# Substitutions in an antibody Fv against immunity protein 21

The target was immunity protein 21 of a polymorphic toxin system from Micromonosporaceae.

Target sequence: MRSVQSLGGPLILLPYDAVRSWTGSCGPGGEDEVDEEETEYWRVSELVRDYAEPVDAAGVQALVLANGRAPTAFMADLGLLVQVLAHGGRTPPLDRAREVLPRLEPARVTEWSCGGPGLLFDSARCGRGVHDGDGLPVALPAGRYRVSSGYWLPADDTDSSLALTTVEWLP

Starting Fv, numbered sequentially along each chain: VH: QVQLQQSGADLVRPGASVKLSCTASGFFFNMLFTHWVKQRPEQGLEWIGRIDPNIGRIKYAPKFQDKATLTADTSSNTAYLQLSSLTSEDTAVYYCGRTGFISSWGQGTTLTVSS VL: DIVMTQSQKLMSTSVGDRVSITCKASQIVDDRVAWYQQKPGQSPKPLIYLADHRNTGVPDRFTGSGSGTDFTLTINNVQSDDLADYFCLQSTKSPFTFGAGTKLELK

This is the structural model for those sequences.
């Protein structure tokens, strides 16, 4: 299954038509040489700590994921973003995510207005240089979603450590 | 939860150099965006600088520009603070912290510079 | 450099009181002001970020407020466990700078 990761910054999910408006680690006008504190990458890195959070960005409400260094995949049948923090045991991490999800009590629940099918990619990227191959497609219809985030952190290496984020459509 | 584990206390001579470490333990979180802070009883807390290996950016406070060198090793989730040409003014507790607001702190490393 | 001034170095209080600790910036900063609690022998504990957002696990009796140059940490219903040093930080402009601290102690 396809995945995306950064070298350490958060991942950002934007609808395809908003990706080019994301300035990332560039300045507000797309400049390469900027004060880091003035970048959108810095701003979302300060705002998103441990869980997935909706953040106003690029003219829409983006969904920003912590743990961007972890390989991140989307299980569309479950509306589930899986971040593999550490691989453990013999069960593939995505199969394990499916098994543990019903047992997980989310630590963070919020609402998100999704702008439509989009791309999950490294928030440090300047969006003008981002192509479909640079991220993970997340084909969610536009609408309102309940976003629930939590961690599956076993005590030892007999199981995988996961960060799990569900996106659940709200009628 | 990310835990930040710093290297142990150190006693060094004036003029030497020292390299302090800060390792993220437990889980595969973002640990590369690291700040360093100096604390002395009479001078309070002073920000030394930060390193973001994700994009290759390092920023130093001007007063530490010629004193401190920040590096990171992504394979070991470890950030380093190197202090050069040590004097008694470098005797302090040094903290590492993560994110732009410094939302997690290591336990601190006591450095003593004495002849 | 932006100087963060905490004008009171020591404040005496009683359990149950309401205490306000202030921090004044030498120039206008945006909302990138944080507050920390520190007890002897411990690393600083984050309380508030972005002037008024509580960090995870921080009790509701801690609130942050302010804008521009004037920022306040308010502790309602002071508990004995709240007796510590409190520092502000601005992260609007490098170099990031801390206040000198305010010690909160019992009367």
């Amino acid at each position: 299954m396809r995945s995306v990761q950064s070298l350490g910054g958060p991942l950002i999910l934007l609808p395809y038509d908003a990706v080019r408006s994301w300035t990332g680690s560039c300045g507000p006008g797309g400049e390469d040489e900027v004060d880091e504190e003035e970048t959108e990458y810095w701003r979302v890195s300060e705002l998103v700590r441990d869980y997935a959070e909706p953040v106003d960005a690029a003219g829409v409400q983006a969904l920003v994921l912590a743990n961007g260094r972890a390989p991140t995949a989307f299980m569309a049948d479950l509306g589930l973003l899986v971040q593999v923090l550490a691989h453990g045991g013999r069960t593939p991490p995505l199969d394990r995510a499916r098994e543990v999800l019903p047992r997980l009590e989310p630590a963070r629940v919020t609402e998100w207005s999704c702008g439509g099918p989009g791309l999950l990619f490294d928030s440090a990227r300047c969006g003008r240089g981002v192509h479909d191959g640079d991220g993970l497609p997340v084909a969610l219809p536009a609408g309102r979603y309940r976003v629930s985030s939590g961690y599956w952190l076993p005590a030892d290496d007999t199981d995988s450590s996961l960060a799990l984020t569900t996106v659940e459509w709200l009628p | 939860q990310v835990q930040l584990q710093q290297s142990g206390a150190d006693l060094v001579r004036p003029g030497a150099s020292v390299k302090l470490s800060c390792t993220a333990s437990g889980f595969f979180f973002n640990m590369l965006f690291t700040h360093w802070v100096k604390q002395r009883p009479e001078q309070g807390l002073e920000w030394i600088g930060r390193i973001d290996p994700n994009i290759g950016r390092i920023k130093y406070a001007p007063k530490f520009q010629d004193k401190a060198t920040l590096t990171a090793d992504t394979s070991s989730n470890t950030a380093y603070l190197q202090l050069s040409s040590l004097t008694s003014e470098d005797t302090a507790v040094y903290y590492c912290g993560r994110t732009g607001f410094i939302s997690s702190w290591g336990q601190g490393t006591t450095l003593t510079v004495s002849s | 450099d932006i100087v963060m001034t905490q004008s009171q170095k020591l404040m005496s209080t009683s359990v149950g009181d309401r205490v306000s600790i202030t921090c004044k910036a030498s120039q206008i900063v945006d909302d990138r002001v944080a507050w920390y609690q520190q007890k002897p022998g411990q690393s600083p504990k984050p309380l508030i970020y972005l002037a008024d957002h509580r960090n995870t696990g921080v009790p509701d009796r801690f609130t942050g407020s302010g804008s521009g140059t004037d920022f306040t940490l308010t502790i309602n219903n002071v508990q004995s466990d709240d007796l510590a040093d409190y520092f502000c930080l601005q992260s609007t402009k490098s170099p990031f700078t801390f206040g000198a601290g305010t010690k909160l102690e019992l009367k």

All structures and binding outcomes here were predicted, with no experimental measurements behind them.

## Design 1: heavy-chain Phe28Leu and Ser103Asn

The starting Fv was the first template. Its heavy-chain Phe28 (CDR-H1) lay against target Arg69, Ala70 and Leu85, while Ser103 (CDR-H3) grazed target Arg49. The substitutions rendered the Fv neither more nor less potent in predicted binding, and were dropped. Leu28 made no lasting contact, while Asn103 settled against Arg49. Either the ring mattered little or the changes offset each other.

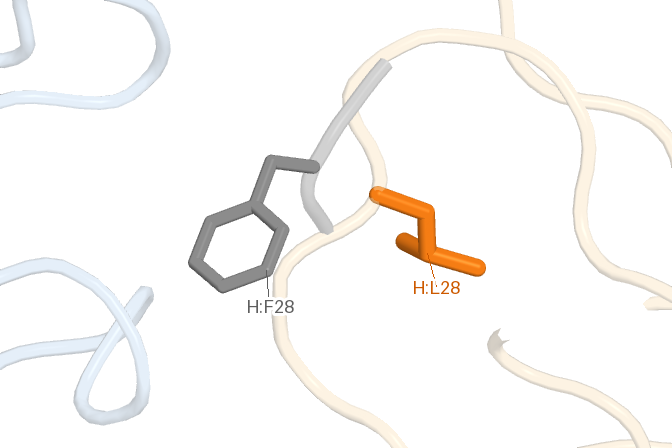
Heavy-chain Phe28Leu, with the old side chain gray and the new one orange; target residues, blue in these close-ups, are too distant to appear. Here and below, any dashes link polar atoms that lie close in one sampled model; the discussion ignores those that don't recur across predictions.

## Design 2: heavy-chain Leu32Pro

Heavy-chain Leu32 (CDR-H1) only brushed target Gly8. With proline there, binding was expected to be comparable, so the template stood. Pro32 reached target Gly9, Tyr41 and Ser45, and nearby loop residues gained contacts. Filling this partly polar site with a side chain unable to hydrogen-bond apparently added little.

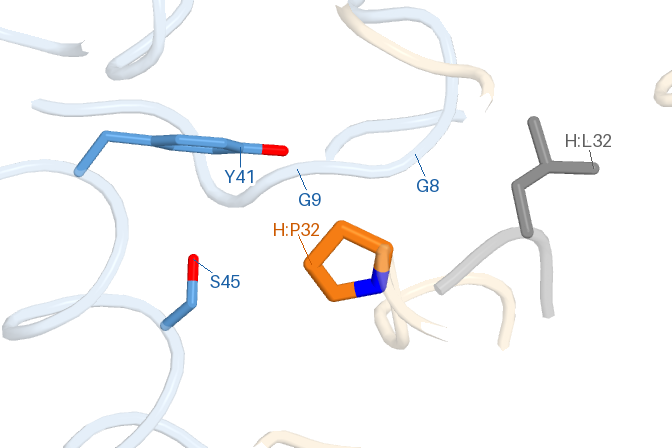
Heavy-chain Leu32Pro with target Gly8, Gly9, Tyr41 and Ser45.

## Design 3: heavy-chain Phe29Ala and light-chain Asn55Tyr

Heavy-chain Phe29 (CDR-H1) rested on target Leu85, and light-chain Asn55 (CDR-L2) hydrogen-bonded to target Arg49. Swapped into the template, the pair did not appreciably alter modelled binding and was set aside. Ala29 had no stable contact and Tyr55 only skimmed Arg49, suggesting that neither original interaction was essential.

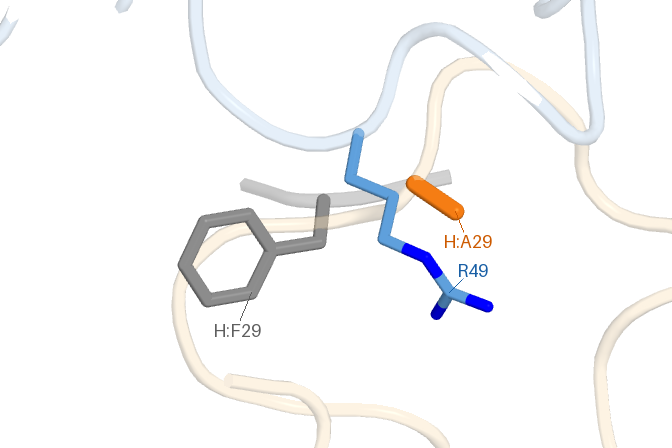
Heavy-chain Phe29Ala near target Arg49.

## Design 4: heavy-chain Phe101His and light-chain Phe96Trp

Heavy-chain Phe101 (CDR-H3) leaned on target Glu46, and light-chain Phe96 (CDR-L3) on target Glu37 and Trp42. Predicted recognition of the target about equalled that of the template, which was kept. His101 still met Glu46, while Trp96 stayed against Trp42 and hydrogen-bonded to Glu37. The new rings probably filled much the same roles as the old.

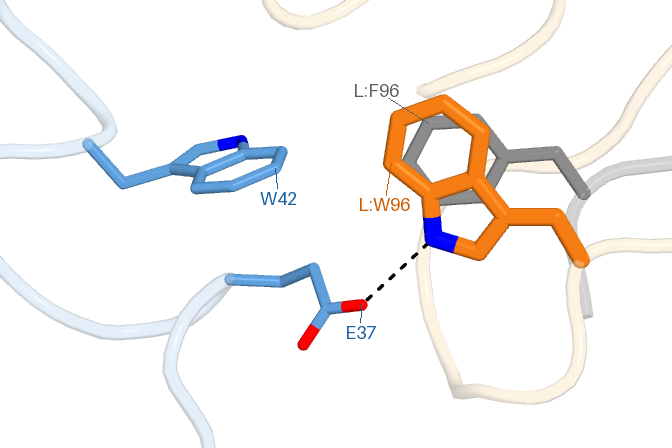
Light-chain Phe96Trp with target Glu37 and Trp42.

## Design 5: heavy-chain Phe29Pro and Leu32Asn

Heavy-chain Phe29 touched target Leu85, and Leu32 sat at the edge of target Gly8. Computed binding by this variant surpassed that of the template, and it became the new template.

Pro29 only grazed target Arg49 and Asn67. Asn32 lay against target Gly9 and Tyr41, hydrogen-bonded to Tyr41 and Ser45, and joined heavy-chain Met31 in backbone hydrogen bonds with Gly8. Light-chain Arg32 lost its salt bridge to target Glu46. An amide plausibly suited the two hydroxyls better than leucine or proline had, but Pro29 may also have shaped the loop, so the credit could not be divided.

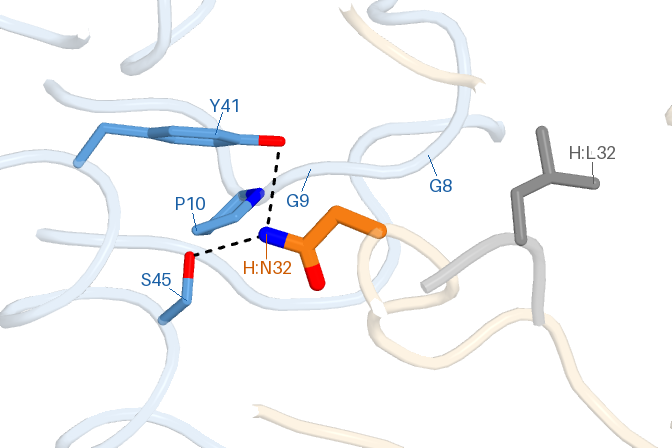
Heavy-chain Leu32Asn with target Gly8, Gly9, Pro10, Tyr41 and Ser45.

## Design 6: heavy-chain Gly100Asn

Heavy-chain Gly100 (CDR-H3) made a backbone hydrogen bond to target Glu46. Asparagine rendered the Fv more potent in predicted binding, and this design became the template. Asn100 fitted against target Trp42, Ser45 and Glu46 and hydrogen-bonded to the Trp42 backbone. The salt bridge from light-chain Arg32 to Glu46 also returned. The side chain probably filled space that glycine had left empty while supplying a polar partner to the helix.

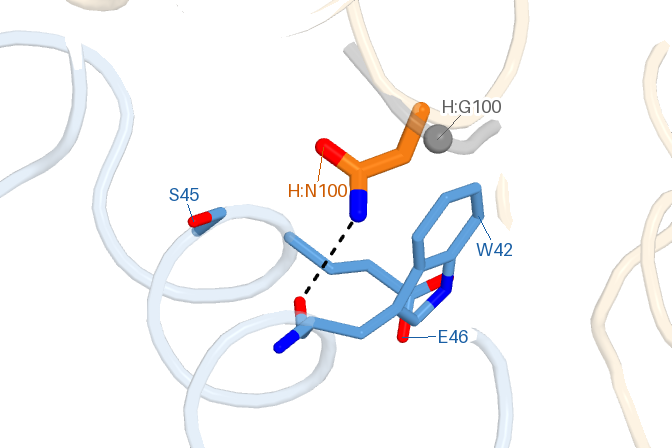
Heavy-chain Gly100Asn with target Trp42, Ser45 and Glu46.

## Design 7: heavy-chain Asn32Gln

Heavy-chain Asn32 contacted target Gly8, Gly9 and Tyr41 and hydrogen-bonded to Tyr41 and Ser45. With glutamine, binding was likely to be comparable, and the template was retained. Gln32 preserved the bonds to Tyr41 and Ser45 but left the glycines. Heavy-chain Pro29 and Asn30 lost contacts as Phe28 gained others. The amide appeared to matter more than its exact reach.

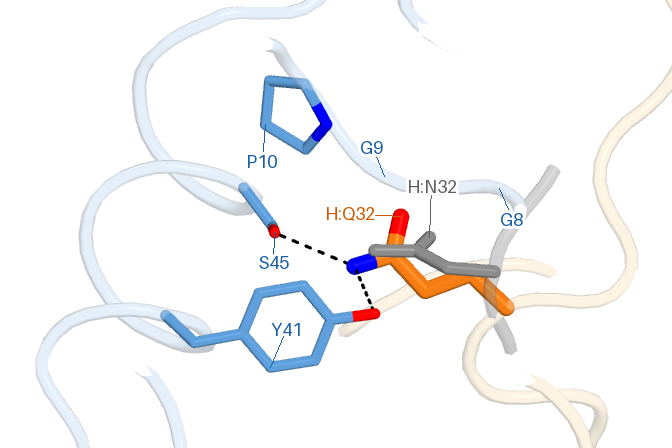
Heavy-chain Asn32Gln with target Gly8, Gly9, Pro10, Tyr41 and Ser45.

## Design 8: light-chain Arg32Phe

Light-chain Arg32 (CDR-L1) formed a salt bridge with target Glu46 and a hydrogen bond to the target Glu37 backbone. Swapped into the template, phenylalanine severely impaired modelled binding and was rejected. Phe32 lay against Glu46 but could make neither bond, and heavy-chain Asn54 lost its hydrogen bond to target Tyr41. Since design 5 had advanced without the salt bridge, the cost probably also reflected placing a nonpolar ring against an acidic surface.

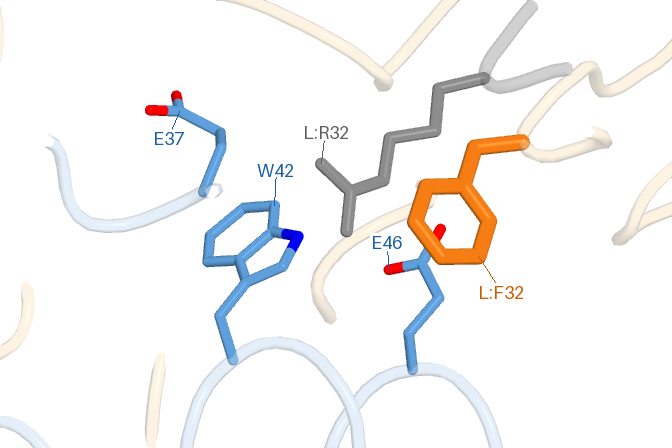
Light-chain Arg32Phe with target Glu37, Trp42 and Glu46.

## Design 9: heavy-chain Asn54Pro and Ile55Met

In CDR-H2, heavy-chain Asn54 hydrogen-bonded to target Tyr41 and the Leu7 backbone, while Ile55 touched target Ser25 and Tyr41. Predicted recognition was about equal to the template's, and the pair was not adopted. Pro54 traded the hydrogen bonds for packing against Leu7 and Gly8, and Met55 kept isoleucine's partners. Close fit may have compensated for the lost polar bonds.

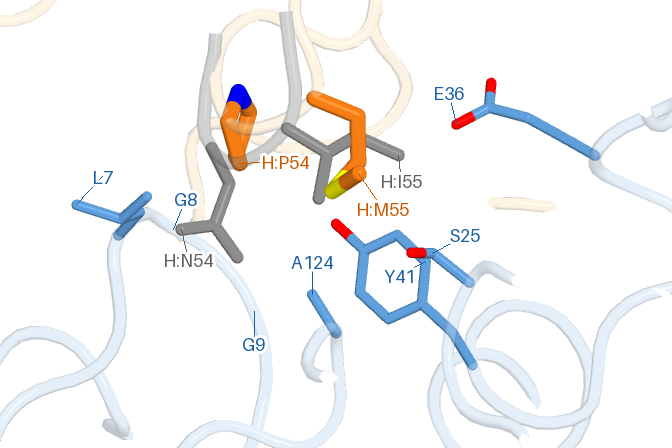
Heavy-chain Asn54Pro and Ile55Met with target Leu7, Gly8, Ser25 and Tyr41.

## Design 10: heavy-chain Pro29Ala and light-chain Arg32Lys

Heavy-chain Pro29 rested against target Asp50 and shared a backbone hydrogen bond with target Asn67. Light-chain Arg32 engaged target Glu46 and the Glu37 backbone. Computed binding resembled that of the template, which stayed in place. Ala29 kept the Asn67 bond and touched target Arg49, while Lys32 kept only the salt bridge. Set beside the phenylalanine result, this suggested that either positive side chain could serve next to Glu46.

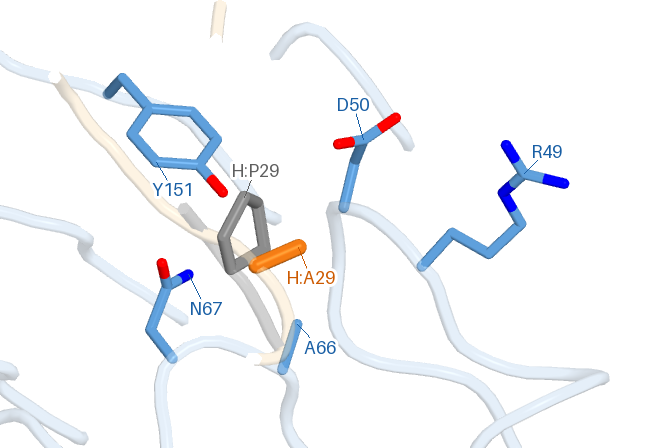
Heavy-chain Pro29Ala with target Arg49, Asp50 and Asn67.

## Design 11: heavy-chain Phe27Ile and Asn32Arg

Heavy-chain Phe27 (CDR-H1) covered target Leu85, Ala86, Leu153 and Ser161, and Asn32 was hydrogen-bonded to target Tyr41 and Ser45. The substitutions rendered the Fv less potent in predicted binding and were discarded. Ile27 reached only Leu153, Arg32 merely brushed target Gly8 and Ser45, and heavy-chain Pro29 and Asn30 lost their backbone-directed bonds. Arginine may have been too long for the amide's site, although reduced hydrophobic cover at position 27 could also have contributed.

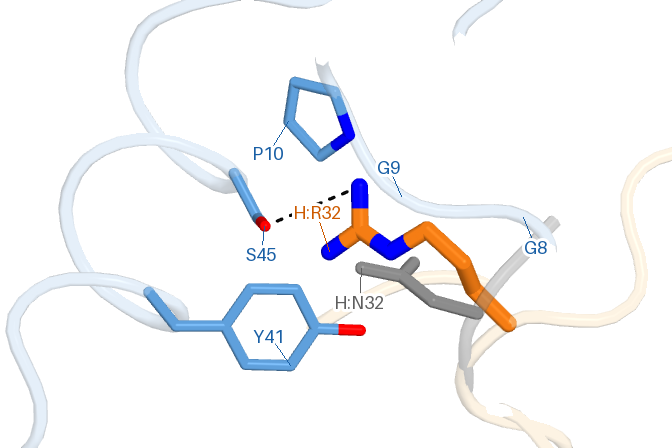
Heavy-chain Asn32Arg with target Gly8, Gly9, Pro10, Tyr41 and Ser45.

## Design 12: heavy-chain Phe33Leu and Asn100Ser

Heavy-chain Phe33 (CDR-H1) contacted target Glu36, Tyr41 and Trp42. Asn100 lay along target Trp42, Ser45 and Glu46, bonded to the Trp42 backbone. With both replaced, binding was expected to be far poorer, and the template was unchanged. Leu33 and Ser100 each touched only Trp42, and the hydrogen bond was gone. Shrinking both side chains probably left the centre of the interface underfilled, though neither was tested alone.

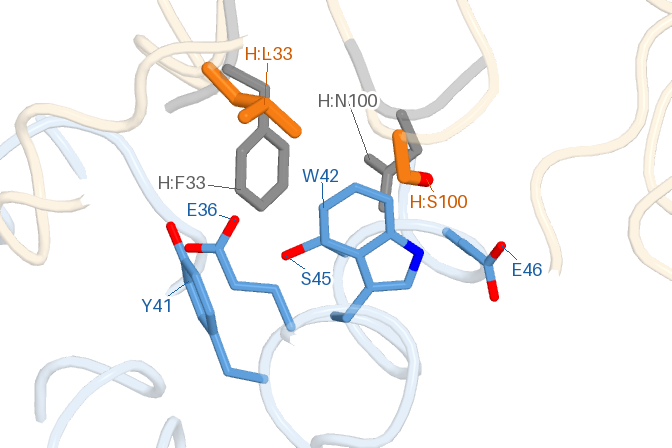
Heavy-chain Phe33Leu and Asn100Ser with target Glu36, Tyr41, Trp42, Ser45 and Glu46.

## Design 13: heavy-chain Phe27Trp

Heavy-chain Phe27 spanned target Leu85, Ala86, Leu153 and Ser161. Swapped into the template, tryptophan did not noticeably alter modelled binding and was not kept. Trp27 lay against target Tyr151 instead, and heavy-chain Lys59 gained a salt bridge to target Asp35. This patch seemed to accommodate a large ring in more than one way.

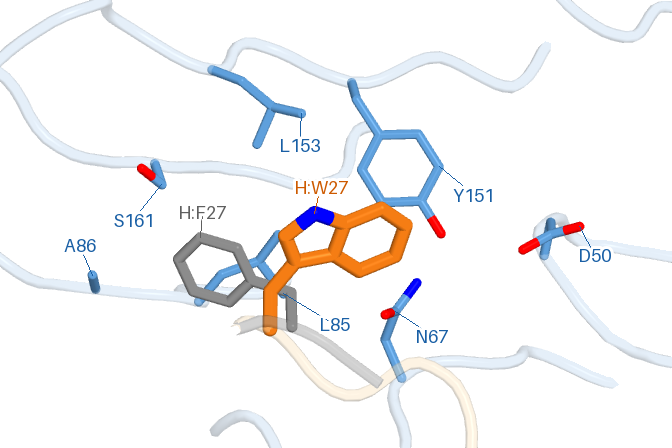
Heavy-chain Phe27Trp with target Leu85, Ala86, Tyr151, Leu153 and Ser161.

## Design 14: heavy-chain Asn30Thr and Thr99Arg

Heavy-chain Asn30 (CDR-H1) touched target Pro10 and hydrogen-bonded to the backbone of target Ser45 and Val48. Thr99 (CDR-H3) had no persistent contact. Predicted recognition improved over the template, and this design replaced it.

Thr30 only skimmed target Gly8 and Val48, while Arg99 took over the bonds to the Ser45 and Val48 backbone. Heavy-chain Asn54 also gained a bond to the Gly8 backbone. Arginine's charged donor group plausibly suited the carbonyls near the helix end, and threonine may have made room for it, so the two could have worked as a pair.

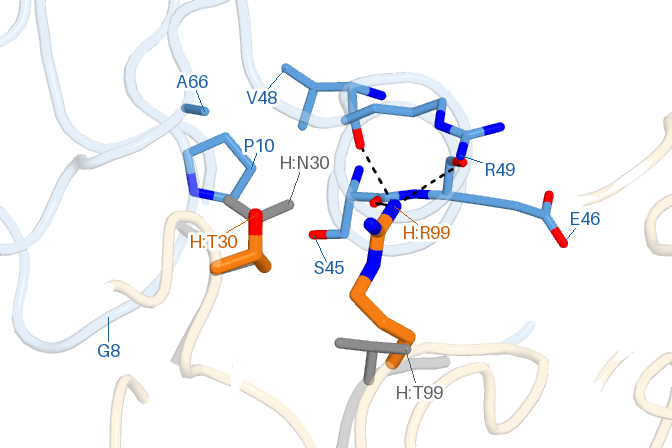
Heavy-chain Asn30Thr and Thr99Arg with target Gly8, Pro10, Ser45 and Val48.

## Design 15: heavy-chain Asn32Gln and light-chain Thr92Tyr

Heavy-chain Asn32 touched target Gly9 and Tyr41 and hydrogen-bonded to Tyr41 and Ser45. Light-chain Thr92 (CDR-L3) grazed target Glu37. Computed binding resembled that of the template, so neither substitution was carried forward. Gln32 again held the bonds to Tyr41 and Ser45, and Tyr92 remained peripheral. New contacts from heavy-chain Phe28 may have balanced backbone-directed bonds lost by Pro29, Met31 and Asn54.

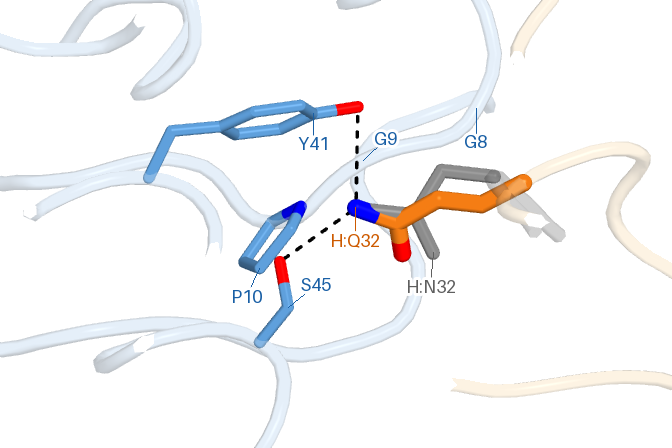
Heavy-chain Asn32Gln with target Gly8, Gly9, Pro10, Tyr41 and Ser45.

## Design 16: heavy-chain Pro29Phe and Asn100Ile

Heavy-chain Pro29 met target Asp50 and the Asn67 backbone, while Asn100 was hydrogen-bonded to the target Trp42 backbone. The substitutions rendered the Fv less potent in predicted binding and were rejected. Phe29 only brushed target Arg69. Ile100 still lay against target Trp42, Ser45 and Glu46 but lacked the hydrogen bond, and heavy-chain Met31 and Asn54 lost their bonds to target Gly8. A disturbed CDR-H1, the missing amide, or both may have outweighed new contacts with target Arg49.

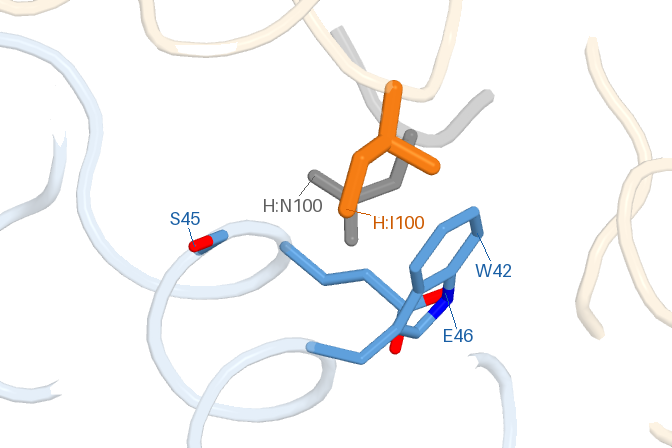
Heavy-chain Asn100Ile with target Trp42, Ser45 and Glu46.

## The final design

Design 14 was the best overall, carrying heavy-chain Phe29Pro, Asn30Thr, Leu32Asn, Thr99Arg and Gly100Asn. It was predicted to bind far better than the starting Fv, with a confidently modelled interface.

Final sequence: VH: QVQLQQSGADLVRPGASVKLSCTASGFFPTMNFTHWVKQRPEQGLEWIGRIDPNIGRIKYAPKFQDKATLTADTSSNTAYLQLSSLTSEDTAVYYCGRRNFISSWGQGTTLTVSS VL: DIVMTQSQKLMSTSVGDRVSITCKASQIVDDRVAWYQQKPGQSPKPLIYLADHRNTGVPDRFTGSGSGTDFTLTINNVQSDDLADYFCLQSTKSPFTFGAGTKLELK

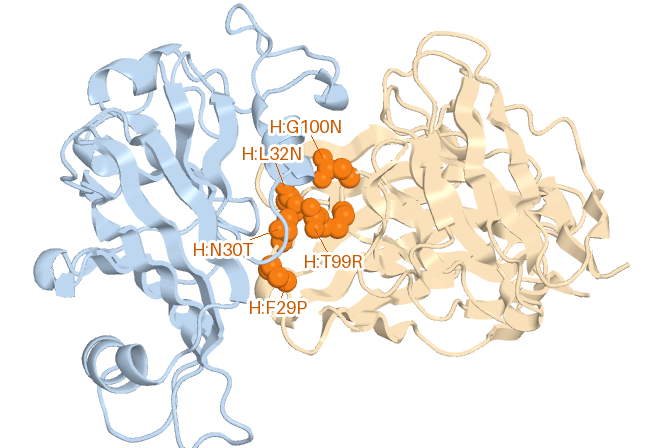
The final complex, with the target pale blue, the Fv pale orange and the substituted side chains as orange spheres.

## What the target wanted from a binder

The predictions favored polar side chains that fitted closely around target Tyr41, Trp42, Ser45 and Glu46. These were an amide at heavy-chain 32, asparagine at heavy-chain 100 and, alongside Thr30, arginine at heavy-chain 99. Heavy-chain Phe33 and light-chain Phe96 supplied aromatic packing against Trp42.

Positive charge suited the acidic surface, with arginine or lysine at light-chain 32 facing target Glu46. Heavy-chain Arg50 paired with target Glu36 and Glu37, although it was never varied. At the margins, the models accepted phenylalanine or tryptophan at heavy-chain 27 and proline or alanine at heavy-chain 29.

The clearest things to avoid were a nonpolar ring at light-chain 32 and shrinking heavy-chain 33 and 100 together. The predictions also disfavored heavy-chain Ile27 with Arg32, and heavy-chain Phe29 with Ile100. Added contact alone was a poor guide: each predicted gain came with new hydrogen bonds to the target's Tyr41 to Val48 stretch.